Client: The target is the SecY-interacting protein of Candidatus Schmidhempelia bombi: MITTSSFFSWNVNCWLAYNATNKNLYKLNLIMNNLFSALSDVNRRYIDLWQQQQGTYPKSSAYVDIPSPCAISSTSTEVYWQPVATTPVNDLQRVEQLVGITIRPEIQALFGMQYAGDMWTTFQAITLCLIQAWNQDDFYRLEQNQIAHLQMLKKLKRQPSLFIATTQDDSRIITVNNVTGAVMLDDLITGEYQVLSDHLTQFLTQLNPIII

The starting design is a 66-residue minibinder: MREEDQELLREVIEELKKMTPEEIDELADELRRSPSDIDLIMLYAIALIRYRFRGRRRREEEEEEE

Backbone model:
């Protein structure tokens, strides 16, 4: 294992360089804002689809009685919801510190800039559910899930990636490779993968909402 | 992944599908306190299936409607 002192020094130097210059902060903000713009467009298209096909906001049976800023109204069996920007923005620093990596800014934006329910979409022929945090407690679970995923990848000597969507196949998930930024369809059992897009922001623009 | 670990992961996933979201959360909290290698595989399985079974407890109320 890389020693704690060697790893800590490297990460502190990277953090300082990343945060110490106006050029680096400008690039970080641009990447995060571009991602959030694409995510906001997914939100809009998802809500428009629900309005068009059902005459309502998105509804979920999974989140009944689970408080969230996203909840608009509820019945005993369903909650109607919309995405809501986080205030303040959540970050993945606890994941970074525990695992010992720096997570790409676009991934941080995907998870930290809004709360939302499940958003079902297709990418080409793949049906997928984009992972979002329902509320702050769910963001904590998201952190723990990403830590477990990253720790397993480290044990398996695979490149770090972050889990961003489920599919209809129990063994296949969609991830972002944290080294390359590529969006991948991973087979968790075999380790085989397929690159779906070179960029997370581009991936999001190509999603087509569906109602399941 | 070793074939042995793959089979364990599959078995754990199938058992987790039988549990409520609350039971899964309690298990995850317990496992995180001092994870062995087996506990890590279980936490990984939890991460994989958690978003398929998020939110609601089991459907006892709906079964009673019959």
């Amino acid at each position: 294992m890389i020693t704690t002192s060697s790893f800590f020094s490297w990460n502190v130097n990277c953090w300082l360089a990343y945060n110490a210059t106006n050029k680096n902060l400008y690039k970080l903000n641009l990447i995060m804002n571009n991602l959030f713009s694409a995510l906001s467009d997914v939100n809009r298209r998802y809500i428009d689809l629900w309005q068009q096909q059902q005459g309502t906001y998105p509804k979920s049976s999974a989140y009944v009685d689970i408080p969230s800023p996203c909840a608009i109204s509820s019945t005993s069996t369903e909650v109607y919801w919309q995405p809501v920007a986080t205030t303040p923005v959540n970050d993945l620093q606890r994941v970074e510190q525990l695992v010992g990596i720096t997570i790409r800014p676009e991934i941080q934006a995907l998870f930290g800039m809004q709360y939302a329910g499940d958003m079902w979409t297709t990418f080409q022929a793949i049906t997928l559910c984009l992972i979002q945090a329902w509320n702050q407690d769910d963001f904590y679970r998201l952190e723990q899930n990403q830590i477990a995923h990253l720790q397993m990848l480290k044990k398996l000597k695979r490149q770090p990636s972050l889990f961003i969507a489920t599919t209809q196949d129990d063994s296949r998930i969609i991830t972002v490779n944290n080294v390359t930024g590529a969006v991948m369809l991973d087979d968790l059992i075999t380790g085989e993968y397929q690159v779906l897009s070179d960029h997370l922001t581009q991936f999001l623009t190509q999603l087509n909402p569906i109602i399941i | 992944m070793r074939e042995e670990d793959q089979e364990l992961l599959r078995e754990v996933i199938e058992e987790l599908k039988k549990m409520t979201p609350e039971e899964i959360d309690e298990l995850a909290d317990e496992l995180r306190r001092s994870p062995s290698d087996i506990d890590l595989i279980m936490l990984y399985a939890i991460a994989l299936i958690r978003y398929r079974f998020r939110g609601r407890r089991r459907r006892e109320e709906e079964e009673e409607e019959e």

Where does it sit?

Consultant: Its third helix lies along target N145, H149 and M152 and reaches the hydrophobic I131, I173 and L188. Its first helix meets target I189, while binder K17 and D25 form salt bridges with target D170 and R141, respectively. All structures and binding outcomes here are computational estimates, and none has been measured.

Client: Would Y44W+L48I+R56G strengthen the binder's grip?

Consultant: Yes, predicted binding strengthens, so this mutant becomes the parent, the design on which further substitutions build. W44 keeps the tyrosine's packing against target H149 and M152, reaches L156 and L188, and hydrogen-bonds to H149. I48 keeps target L188 but loses I173, and position 56 has no steady contact either way. The broader indole plausibly covers this hydrophobic patch better, though its effect isn't isolated.

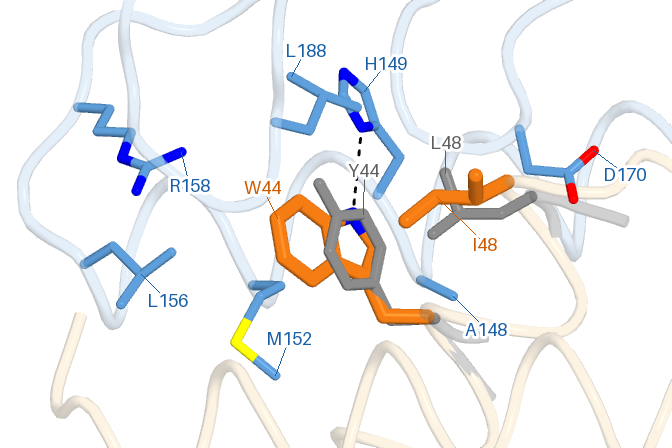
Y44W and L48I near target H149, M152, L156 and L188, with old side chains gray, new ones orange and target residues blue. Dashes in these pictures mark polar contacts in a single prediction; the text goes by what most predictions agree on, which may be fewer bonds.

Client: Quick check on M1Q+R50K: gain, loss or wash?

Consultant: A large predicted loss. In the parent, M1 rests against target L156 and R50 has no steady partner. Polar glutamine may suit that leucine poorly, but the mutant can't be placed reliably, so the cause is uncertain.

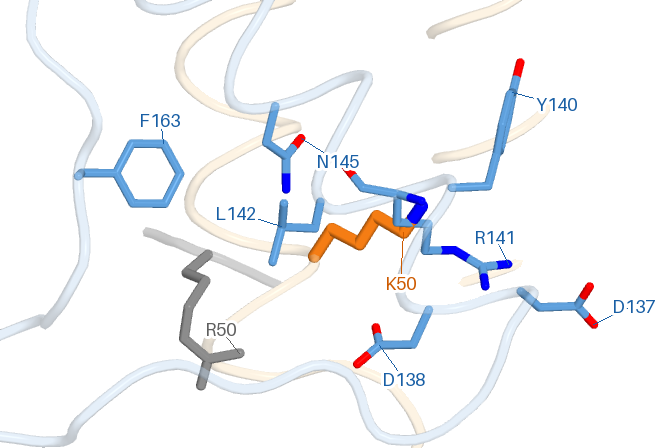
R50K overlaid on the parent's pose, near target D138, R141 and N145.

Client: Would R10A+I48P+R52V count as affinity maturation?

Consultant: No, predicted affinity erodes sharply, and no dependable pose emerges. The parent's R10 and I48 touch target I189 and L188, respectively, while R52 has no stable contact. Proline may disrupt the third helix, and alanine shortens the reach of position 10, but neither can be singled out.

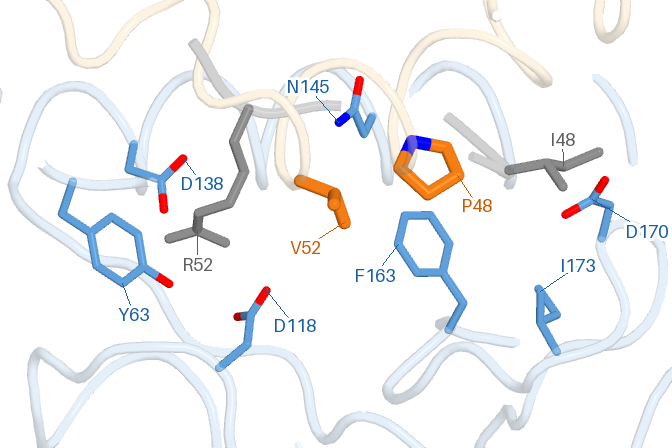
R52V and I48P overlaid on the parent's pose, with target F163, D170 and I173.

Client: A colleague asks how R32S+R50Y+R54M+R58K compares with the parent. Your opinion?

Consultant: It is expected to bind more poorly. Of these arginines, only R54 packs against the target, at A62, while R32 grazes Q144. Losing three positive charges might matter near the target's aspartates, but there is no trustworthy pose to explain the result.

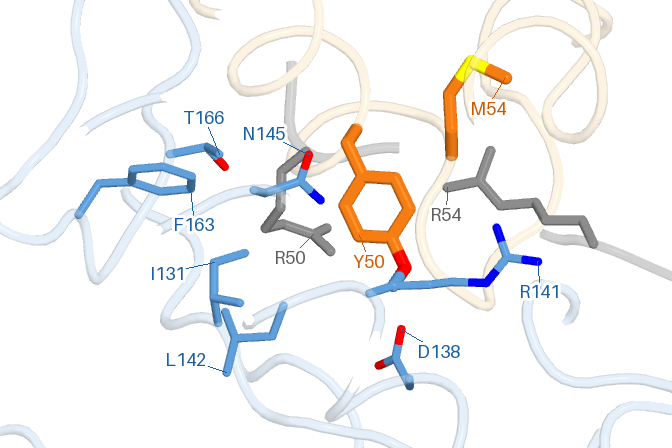
R50Y and R54M with target I131, D138, R141 and N145.

Client: Is Q6K+R54K an upgrade?

Consultant: Yes, a predicted upgrade, and both substitutions carry forward. K6 lies against target I189 as the glutamine does, and K54 only skims target A62, where the arginine packs. These contacts don't explain the gain.

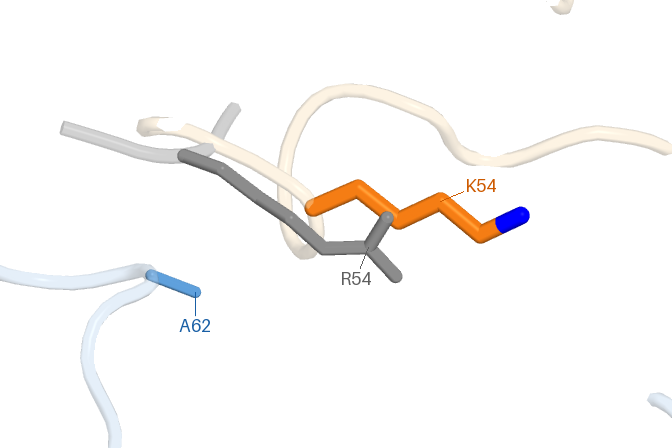
R54K beside target A62, with the old binder overlaid on the new pose.

Client: Would M1F+I41E+R52D tighten the grip?

Consultant: No, the modelled grip is far weaker, with no reliable placement. The parent's M1 and I41 cover target L156 and M152, and R52 has no steady partner. Glutamate puts a charge at a hydrophobic contact, and aspartate could repel target D170, although both explanations are inferences.

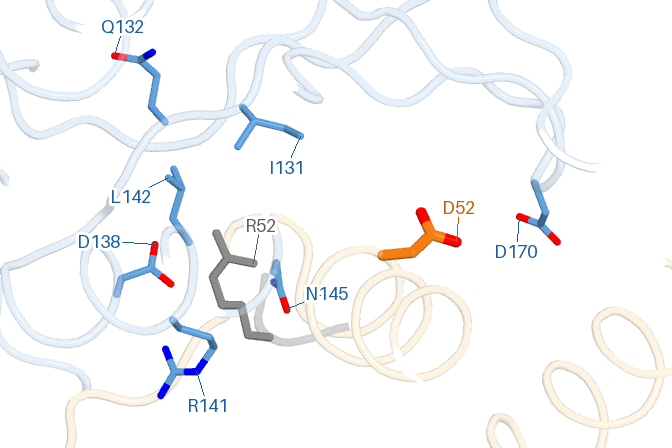
R52D overlaid on the parent's pose, with target D138, R141 and D170.

Client: And L40Q: gain, loss or wash?

Consultant: A predicted gain, and Q40 joins the parent. Leucine only brushes target Q151 and M152, whereas glutamine hydrogen-bonds to K155. An amide that accepts a bond from lysine probably serves better than a scarcely used hydrophobic group. Binder K17 and K54 also gain packing against target D170 and Y63, respectively.

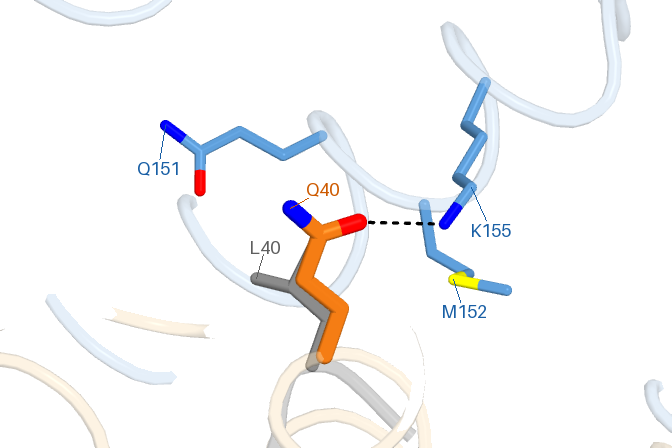
L40Q with target Q151, M152 and K155.

Client: Does M1L+I46W mature affinity?

Consultant: No, computed affinity falls steeply. L1 still meets target L156, and W46 packs against target Q144 and N145, where isoleucine hardly reaches N145. However, binder Q40 loses its bond to K155, and R50 its packing against R141. The bulky ring may unsettle neighbouring contacts.

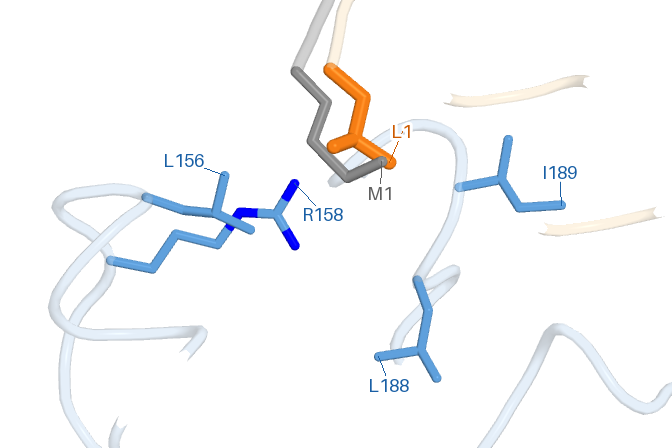
M1L with target L156, R158, L188 and I189.

Client: My colleague wonders whether Y51T+G56V binds any differently from the parent. Does it?

Consultant: Predicted binding is comparable, so the parent stays. Y51 packs against target I131, L142, N145 and F163, bonding to Q146 and the L142 backbone. T51 instead meets target D118, C129 and T166, bonding to T166. Binder R50 gives up R141 for contacts including a salt bridge with target D138, and position 56 stays marginal. The exchanges seem to cancel.

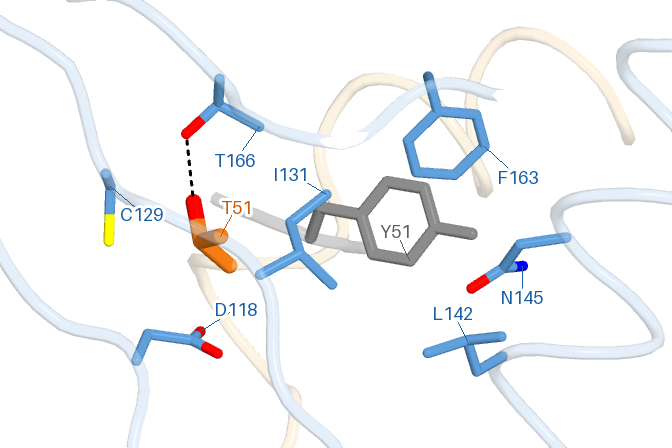
Y51T with target D118, I131, F163 and T166.

Client: Is R52K an upgrade?

Consultant: No, a predicted downgrade. Lysine keeps the packing against target T166 and the salt bridge with D170, and adds a bond to the T167 backbone. Elsewhere, binder L9, K17 and Q40 lose contacts with target I189, D170 and K155, respectively, which may outweigh the local gain.

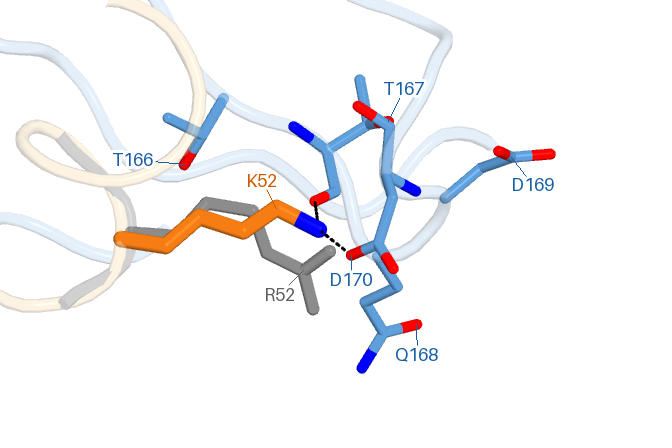
R52K with target T166, T167 and D170.

Client: Would V12S+S34E+Y51A+R52K strengthen binding?

Consultant: Yes, modelled binding strengthens, and this is the new parent. Positions 12 and 34 have no steady target contact before or after. A51 keeps target I131 and F163 but loses the tyrosine's hydrogen bonds, K52 again bonds to the T167 backbone, and binder R50 now packs against and bonds to N145. Since R52K alone does worse, the other substitutions evidently change the balance, perhaps because alanine lets the helix settle.

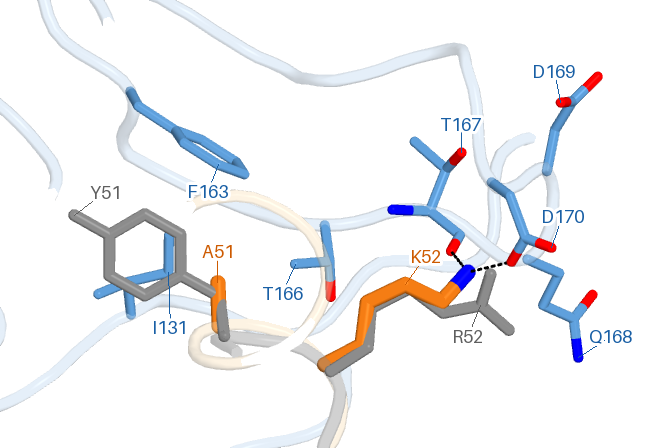
Y51A and R52K with target I131, F163, T167 and D170.

Client: Gain, loss or wash for L9F+L16V?

Consultant: A computed gain, and both are kept. L9 scarcely reaches target I189, whereas F9 packs against both L188 and I189. Position 16 has no steady contact either way. Binder I48 adds target F163 and I173, and M1 adds I189. The larger ring plausibly completes a hydrophobic cluster, though V16 could contribute from within the binder.

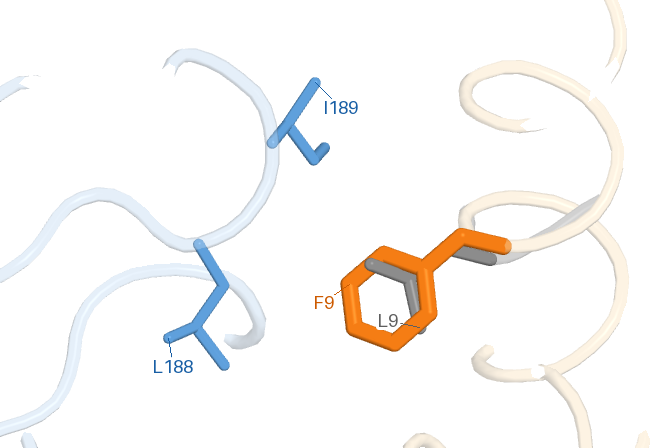
L9F with target L188 and I189.

Client: Would D37S be an affinity-maturing change?

Consultant: No, predicted affinity stays flat, and D37 remains. Aspartate packs against target K155 and forms a salt bridge with it, while serine offers a hydrogen bond. That seems an adequate replacement, even though binder I41, K54 and G56 each lose a contact.

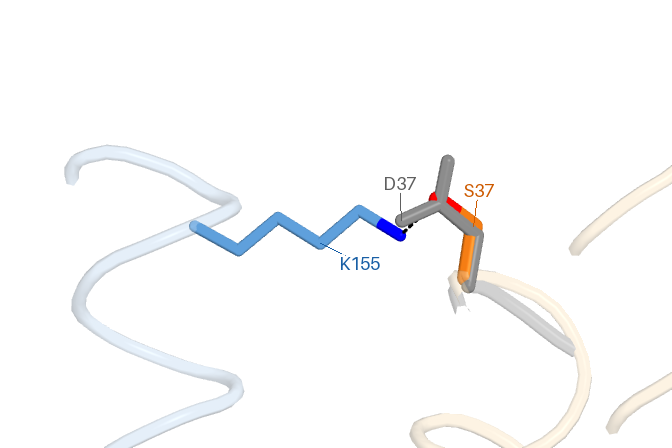
D37S beside target K155.

Client: What should I tell my colleague about R10V+G56S?

Consultant: Expect comparable binding, with the parent unchanged. V10 only grazes target I189, where arginine packs, and S56 loses glycine's backbone hydrogen bond to target A62. Those contacts appear to contribute little.

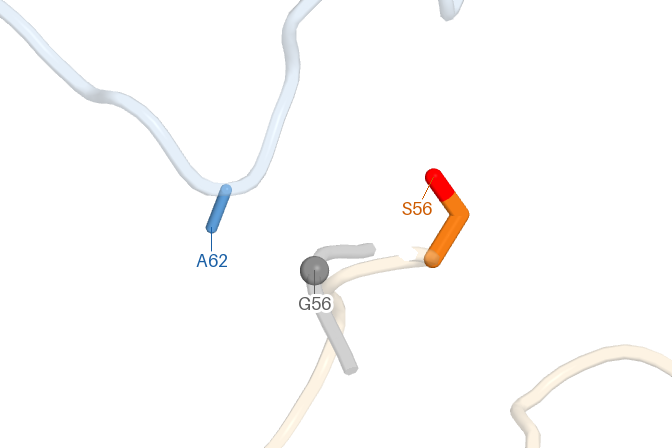
G56S beside target A62.

Client: Is M1L+I49K an upgrade?

Consultant: No, it is modelled as a downgrade. L1 retains target L156 and I189, while K49 loses isoleucine's faint touch on D170. Binder I48 loses target I173, K52 loses its T167 bond, and K54 moves its salt bridge from target D138 to D118. The helix may sit less well, but either substitution could be responsible.

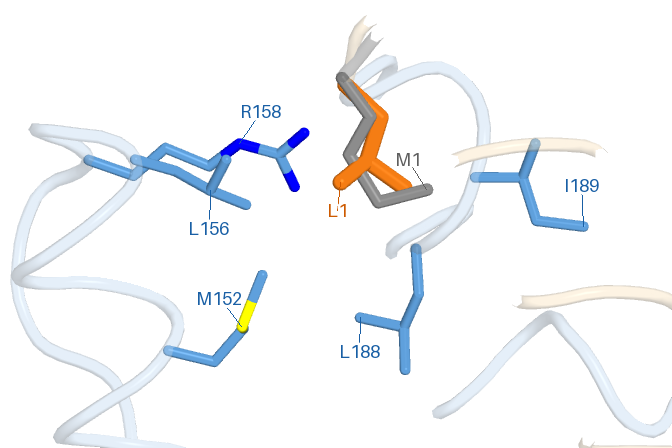
M1L with target M152, L156, L188 and I189.

Client: Would K6R+E14A+R50F+A51L strengthen the grip?

Consultant: No, the predicted grip weakens greatly. R6 adds a bond to the target's I189 backbone, and A14 removes a like charge near D170. But F50 keeps only target R141, losing arginine's bonds to Q144 and N145, and L51 adds target T166 while binder I48 loses F163. Lost polar bonds and crowding are plausible causes.

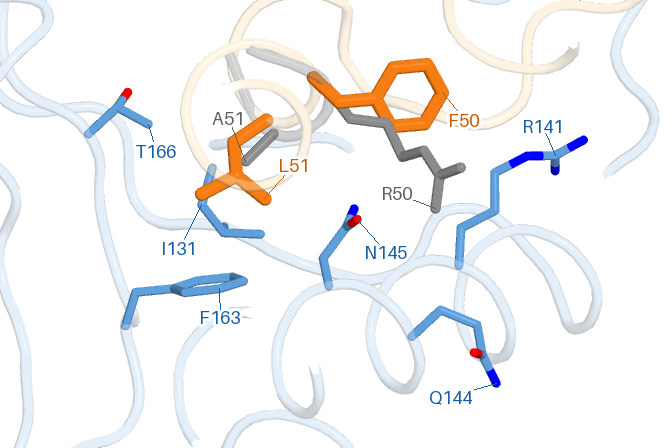
A51L and R50F with target I131, R141, Q144, N145 and F163.

Client: Which design comes out best?

Consultant: The one carrying Q6K+L9F+V12S+L16V+S34E+L40Q+Y44W+L48I+Y51A+R52K+R54K+R56G. It has a confidently modelled interface and is predicted to bind far better than the start. Its sequence is: MREEDKELFRESIEEVKKMTPEEIDELADELRREPSDIDQIMLWAIAIIRAKFKGGRRREEEEEEE

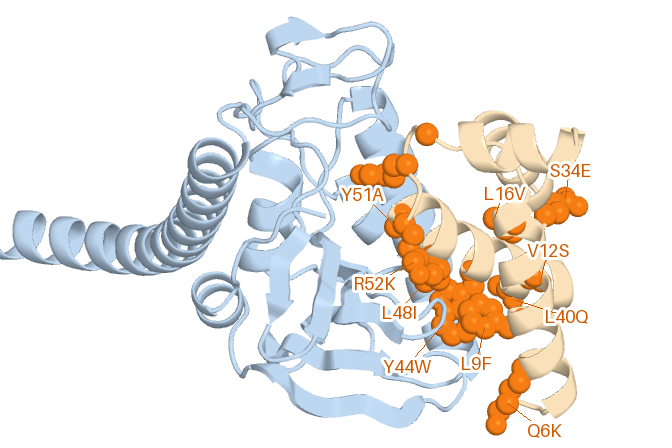
The final complex, with the target pale blue, the binder pale orange and side chains that differ from the start as orange spheres.

Client: So what does this target want from a binder?

Consultant: The predictions favor hydrophobic cover bordered by polar contacts. Large aromatics at binder positions 44 and 9 cover target H149, M152, L156, L188 and I189, supported by M1, I41 and I48, while a small alanine at 51 sits against target I131 and F163. Most of these choices appear in combinations, so their individual worth is inferred.

Around that core, the clearest preference is glutamine over leucine at 40, facing target K155, and position 37 accepts aspartate or serine. The favored design also pairs R50 with target Q144 and N145, K52 with D170 and K54 with D138, although lysine at 52 is favored only alongside other substitutions.

The poorer mutants suggest avoiding proline in the third helix, acids at 41 or 52, bulk at 46, and replacement of M1 or R50, though none is tested alone. Throughout, an added contact can come at the cost of others, so the predictions favor judging each substitution across the whole interface.